# Designing a minibinder against a polymerase beta nucleotidyltransferase domain

The surface covered by the binder combines a short helix bearing nonpolar side chains, the neighbouring strands, and loops with several charged residues. It belongs to a polymerase beta nucleotidyltransferase domain-containing protein from uncultured Candidatus Thioglobus sp. The binder is a helical, 92-residue miniprotein that meets it mainly through its fifth helix.

Target sequence: MRISPEMRQYFKSACQNVEDKAFLFGSRANDSKRGGDIDVFILSNKHYDSDTVRTIRAKFMQKFGWQKLDLINWTFDEKNTFKDLVMDEAIEL

Starting binder: DFLDRFRDLLEDPDADDGEIRRLVREEMRRRPAVRRDPLNPVFQNYFRQFMRLRARARREGRPPDPQQATELRLLLRYIWRLALRRARAAAQ

In silico complex, binder last:
């Protein structure tokens, strides 16, 4: 897993509730790639509204600008086939 | 790159729905291993739901949902990687 401590802390602080959890997946989770997109999902008890997700993404781009972020919010109990697939490779931040 | 063009079209509220559907059909034609992958029906179901919600958002004067566009793109990327890995393994 390769992201900076500052990015890790950003995603932890971006969680809207204390029980929410952030995860890294994709190429950055494997340490095998020097630069690809950053792929993150946040698990919560309720879906964040679109404005919340947009704000997290916008503030990330303002702070870390040279990297692209793919940000997804899912709920803990949501049935979602793609969620299940990425959980196999995900690393909790 | 197809995935970048796909992202651009999915996030563009003015992009024509027929063009988006044609782009996906043409990519599946070019990549039979992806088209035949067991996860392709899952992608197609997500794609149909996205296109319905996109049409609804347009009627309501809203942009398409960026999370659903992201999920579609990343799911297709995932299927693409798996299909290529399976094809290489079969050639061994």
């Amino acid at each position: 897993m390769r992201i900076s401590p500052e990015m890790r802390q950003y995603f932890k602080s971006a969680c809207q509730n204390v029980e929410d959890k952030a995860f890294l997946f994709g190429s950055r989770a494997n340490d095998s790639k020097r630069g690809g997109d950053i792929d993150v999902f946040i698990l919560s008890n309720k879906h964040y509204d679109s404005d919340t997700v947009r704000t997290i993404r916008a503030k990330f781009m303002q702070k870390f600008g040279w990297q692209k972020l793919d940000l997804i919010n899912w709920t803990f109990d949501e049935k979602n086939t793609f969620k299940d697939l990425v959980m196999d490779e995900a690393i909790e931040l | 790159d197809f995935l970048d063009r796909f992202r651009d079209l999915l996030e563009d509220p003015d992009a024509d729905d027929g063009e988006i559907r044609r782009l996906v059909r043409e990519e599946m034609r070019r990549r039979p291993a992806v088209r035949r992958d067991p996860l392709n029906p899952v992608f197609q179901n997500y794609f149909r739901q996205f296109m319905r919600l996109r049409a609804r958002a347009r009627r309501e004067g809203r942009p398409p949902d960026p999370q659903q566009a992201t999920e579609l793109r990343l799911l297709l990327r995932y299927i693409w990687r798996l299909a290529l890995r399976r094809a290489r393994a079969a050639a061994q």

All structures and binding changes here are computed predictions, unconfirmed by measurement. Each variant is made from, and compared with, the best design so far, called the reference. Mutations always refer to the binder.

## Variant 1: E71W

Q: Binder E71, in the fifth helix, lies against target I72 and W74 and hydrogen-bonds to W74 and N80. Is E71W predicted to raise binding?

A: It isn't; it lowers predicted binding sharply. The tryptophan touches target I72 and F82 but makes neither hydrogen bond. Extra nonpolar surface seems a poor substitute for a carboxylate that accepts both.

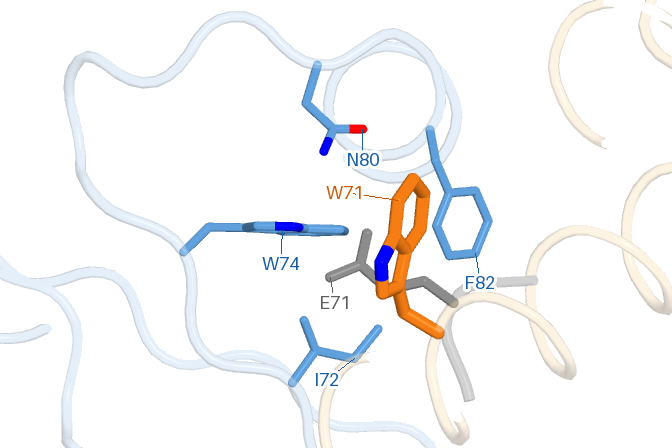
E71W beside target I72, W74, N80 and F82, with the old side chain gray, the new one orange and target residues blue. The close-ups each come from a single predicted structure, whose polar contacts are dashed; the description keeps to bonds found in a majority of the models.

## Variant 2: E71P

Q: Proline replaces the same glutamate, the partner of target W74 and N80. Can E71P out-bind the reference in the model?

A: No, it falls far short, and no reliable bound arrangement emerges. Proline cannot reproduce the side-chain hydrogen bonds and probably also distorts the helix.

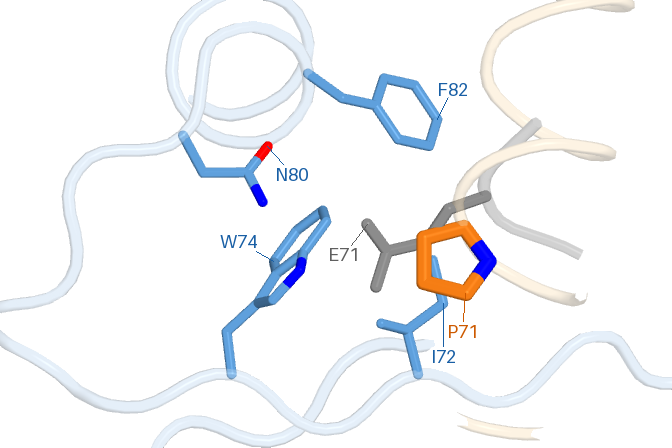
E71P with target I72, W74, N80 and F82.

## Variant 3: T70A

Q: Binder T70 rests on the target strand at D70 and I72. Would T70A be expected to bind more weakly or more strongly?

A: Much more weakly, most likely. The binder's placement becomes uncertain, so new contacts cannot be read. Threonine's branched side chain may help seat the helix on the strand.

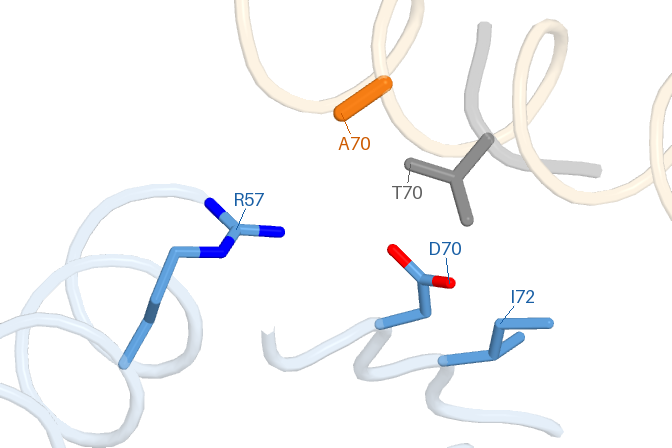
T70A with target R57, D70 and I72.

## Variant 4: L3M/L82R

Q: Binder L3, in the first helix, and L82, in the fifth, have no consistent target contacts. Is predicted binding better after L3M/L82R, or not?

A: Better, yes, and this becomes the reference. M3 makes no lasting contact, while binder R82 forms a salt bridge with target D88 and a hydrogen bond to the backbone of target L85. The binder shifts: its Y78 reaches target F25, and its R81 replaces R77 as the partner of target D39. Arginine plausibly suits this acidic rim, but neither mutation is tested alone.

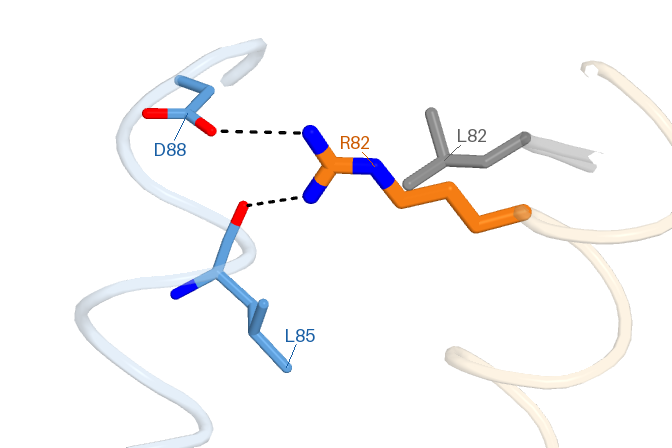
L82R with target L85 and D88, the old binder superimposed on the new pose.

## Variant 5: L74A

Q: Binder L74 sits against target D70, I72 and F82. Does L74A raise predicted binding?

A: It does, and the mutation is carried forward. Alanine still touches target D70 and F82, though not I72. Binder Q67 regains a hydrogen bond to the backbone of target N73, and binder R82 pairs with target E89, while binder R81 loses its salt bridge. A smaller side chain may let the helix settle more comfortably.

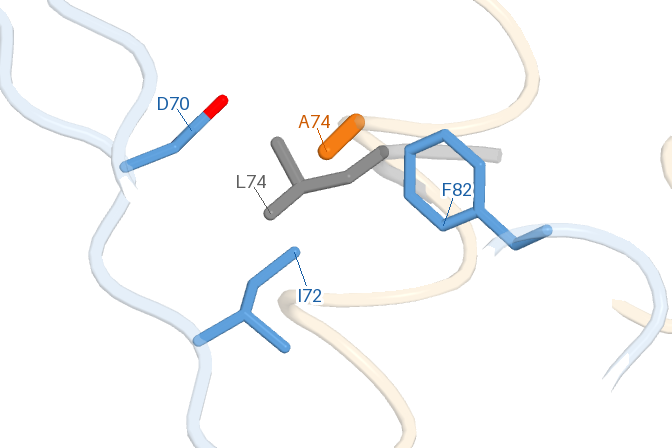
L74A with target D70, I72 and F82.

## Variant 6: E71M

Q: Binder E71 still touches target I72 and hydrogen-bonds to target W74 and N80. Can E71M beat the reference in predicted binding?

A: No, it trails badly. Methionine touches only target F82, the binder moves, and its Y46 loses hold of target T81. New salt bridges elsewhere do not compensate. Similar length is apparently insufficient without the carboxylate.

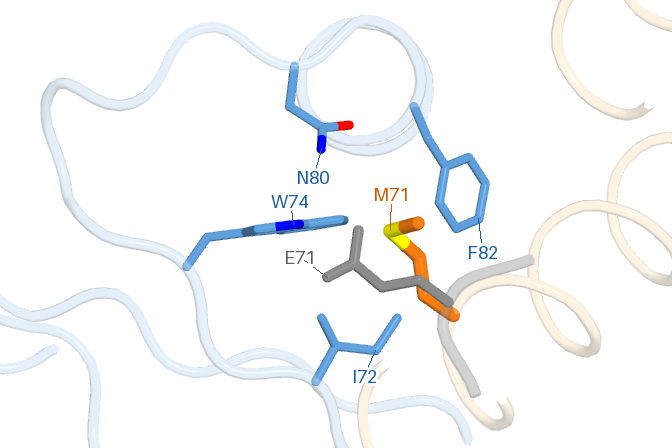
E71M with target I72, W74, N80 and F82.

## Variant 7: Y78T

Q: Binder Y78, in the fifth helix, covers target F25, G26, F82, L85 and V86 and hydrogen-bonds to E89. Would Y78T bind more weakly or more strongly in the model?

A: Far more weakly, most likely. Of those partners, threonine keeps only F82, and binder Y46 also lets go of target T81. The short side chain probably leaves much of this hydrophobic patch uncovered.

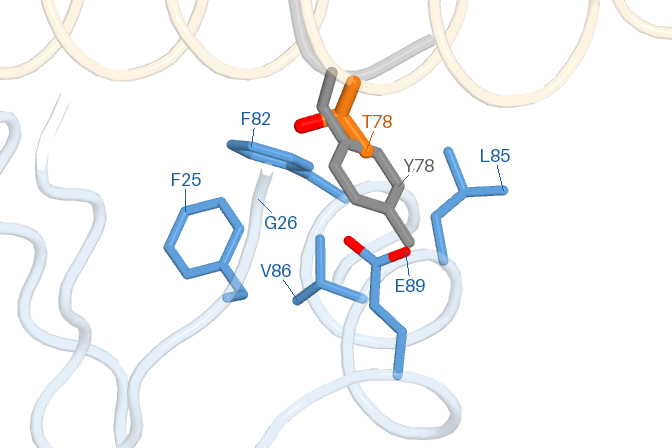
Y78T with target F25, G26, F82, L85, V86 and E89.

## Variant 8: R7H/L75K

Q: Binder R7, in the first helix, pairs with target D37 and lies against the like-charged K68. Binder L75, in the fifth, touches target F82. Is predicted binding better after R7H/L75K, or not?

A: It is much worse, with no trustworthy model of the complex. Burying a charged lysine against F82 could be costly, and histidine may lose the salt bridge, but their effects cannot be separated.

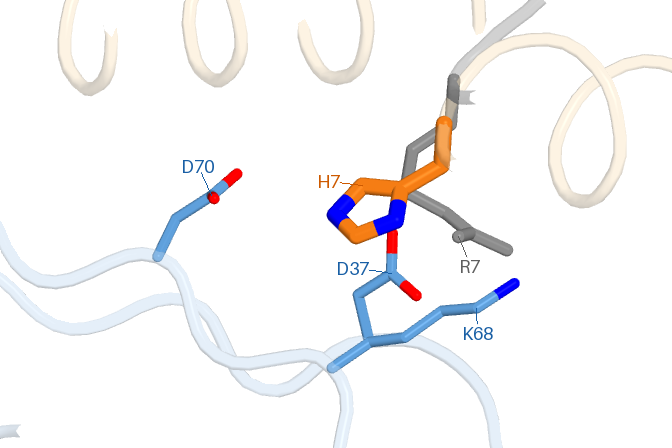
R7H with target D37, K68 and D70.

## Variant 9: E71G/Y78F

Q: Binder E71 hydrogen-bonds to target W74 and N80, while binder Y78 covers the patch around target F82 and bonds to E89. Does E71G/Y78F raise computed binding?

A: It doesn't; it lowers it greatly, and the binder finds no convincing position. Glycine removes the carboxylate and tends to loosen helices, while phenylalanine removes only a hydroxyl. Earlier results at position 71 make glycine the likelier cause, though this pair cannot establish that.

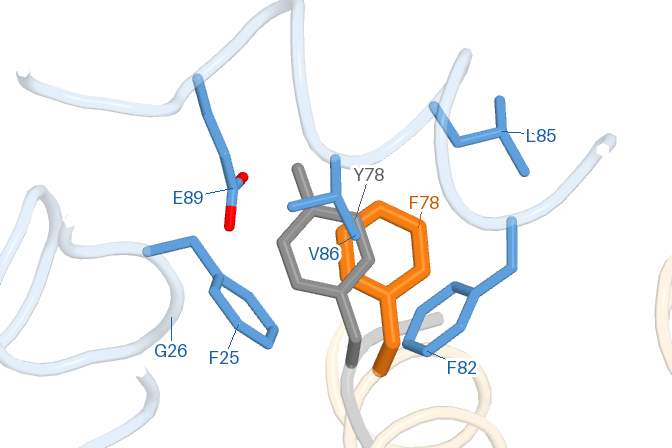
Y78F with target F25, G26, F82, L85, V86 and E89.

## Variant 10: L75T

Q: Binder L75 leans on target F82. Can L75T out-bind the reference in the prediction?

A: No, it falls short. Threonine still touches F82. Binder Y46 moves its hydrogen bond from target T81 to the F82 backbone, and binder Q67 trades its bond to target N73 for contact with V53. These swaps do not clearly explain the decline; a polar, β-branched residue may suit this helical position poorly.

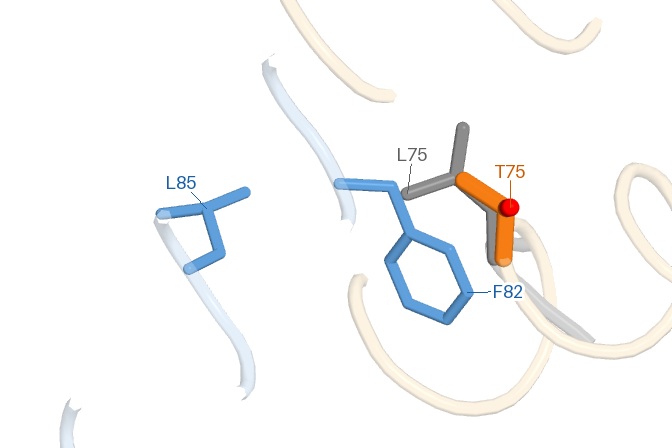
L75T with target F82 and L85.

## Variant 11: R7H/A74H

Q: Binder R7 pairs with target D37 beside K68, and binder A74 touches target D70 and F82. Would R7H/A74H be expected to bind more weakly or more strongly?

A: Much more weakly, most likely. H7 has no stable partner. H74 adds contact with target I72, but binder E71 no longer rests on target I72 and W74. Bulk at position 74 may push the helix away, although neither mutation is isolated.

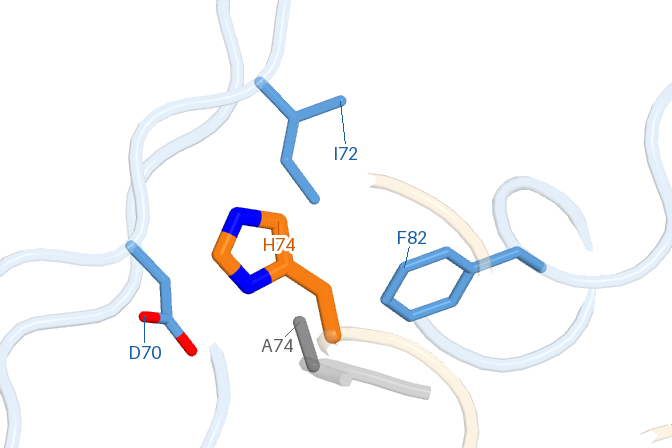
A74H with target D70, I72 and F82.

## Variant 12: L75A

Q: The reference still has L75 against target F82. Is predicted binding better after L75A, or not?

A: Better, yes, so this is the new reference. Alanine keeps the contact. Binder Y46 leaves target T81 to lie against F82 and bond to its backbone, and binder Q67 moves from target N73 to V53. Threonine produces similar rearrangements, so these alone cannot explain the gain. Alanine may benefit from being at once small, nonpolar and helix-favoring.

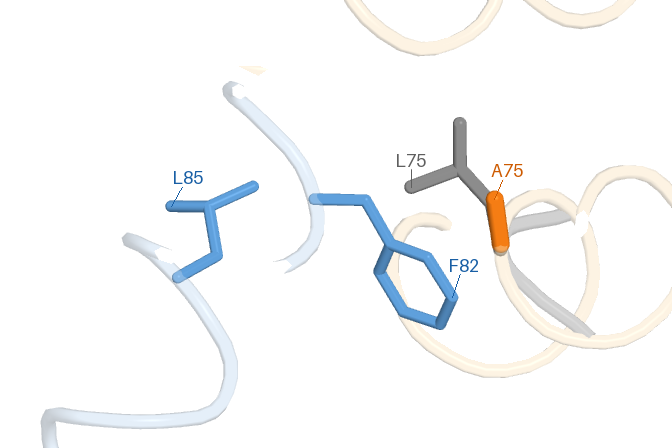
L75A with target F82 and L85.

## Variant 13: R7Q

Q: Binder R7 forms a salt bridge with target D37, close to the positive K68. Does R7Q raise predicted binding?

A: It doesn't; predicted binding is about flat, and the reference stays. Glutamine hydrogen-bonds to D37. Losing the attraction to D37 may be offset by losing the repulsion from K68.

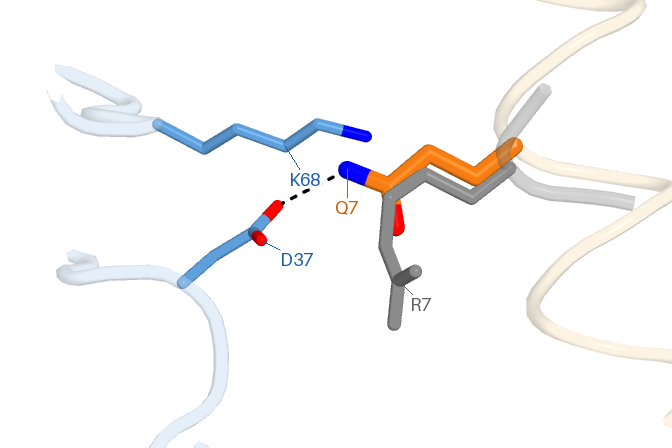
R7Q with target D37 and K68.

## Variant 14: R7A

Q: Alanine now replaces the arginine beside target D37 and K68. Can R7A out-bind the reference in the model?

A: No, it roughly ties, and R7 is retained. Alanine has no regular target contact, and binder Y78 loses its bond to the backbone of target L85. Position 7 appears to contribute little overall, which casts suspicion on the mutations paired with R7H earlier.

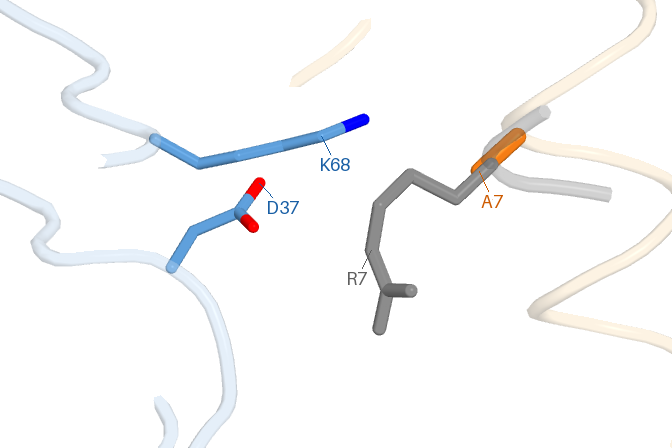
R7A with target D37 and K68.

## Variant 15: E71D

Q: Binder E71 now lies against target W74 and F82, still hydrogen-bonding to W74 and N80. Would E71D bind more weakly or more strongly in the prediction?

A: More weakly, most likely. Aspartate only grazes target I72, W74 and F82, and binder T70 loses contact with target D70. The charge is preserved, but a side chain one carbon shorter probably cannot reach the hydrogen-bond donors.

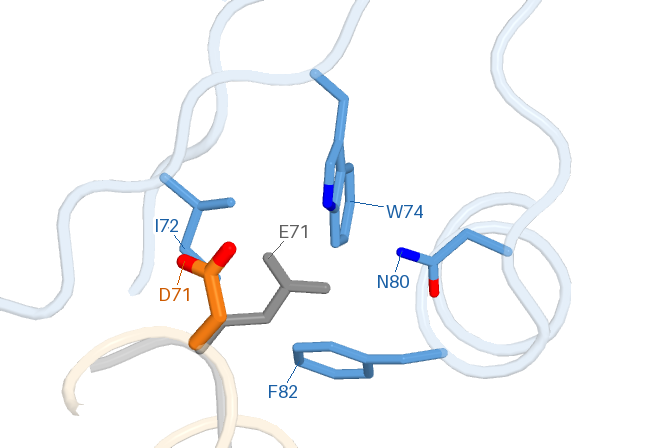
E71D with target I72, W74, N80 and F82.

## Variant 16: Y78F

Q: Binder Y78 touches target F25, G26, F82, L85, V86 and E89, and hydrogen-bonds to E89 and the L85 backbone. Is predicted binding better after Y78F, or not?

A: Not better; essentially unchanged, so the reference stands. Phenylalanine loses both hydrogen bonds and the G26 contact but keeps the rest, while binder R82 gains a salt bridge with target E89. The ring seems to matter more than the hydroxyl, which also points toward glycine as the problem in variant 9.

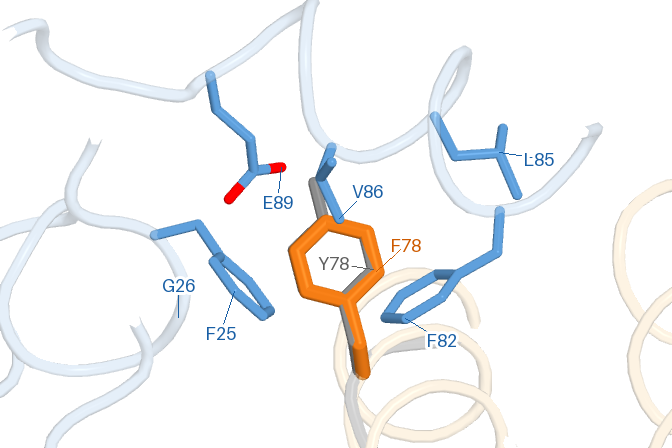
Y78F with target F25, G26, F82, L85, V86 and E89.

## The resulting design

The best design is variant 12, carrying L3M/L74A/L75A/L82R. It is predicted to bind far better than the starting binder, with a confidently modelled interface.

Final binder: DFMDRFRDLLEDPDADDGEIRRLVREEMRRRPAVRRDPLNPVFQNYFRQFMRLRARARREGRPPDPQQATELRAALRYIWRRALRRARAAAQ

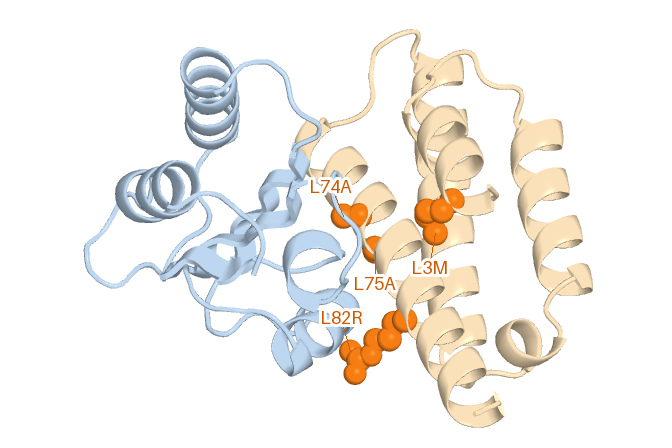
The whole final complex, with the target pale blue, the binder pale orange and side chains that differ from the start as orange spheres.

## What this target wants from a binder

The predictions favor a helix laid closely across target F82. Binder position 71 needs glutamate, whose reach and carboxylate suit target W74 and N80. Position 78 needs an aromatic ring, tyrosine or phenylalanine, over target F25, F82, L85 and V86. Alanine is preferred over leucine at binder positions 74 and 75, and threonine over alanine at 70.

Around this core, the modelled interface pairs binder arginines with target acids: R77 with D37, D39 and D70, R82 with D88, and R85 with E89. None is tested alone. Binder position 7 tolerates glutamine or alanine.

The predictions argue against replacing binder E71, even with aspartate, and against threonine at 75 or 78. Histidine at 74 and lysine at 75 also look unfavorable, though each is seen only alongside another mutation.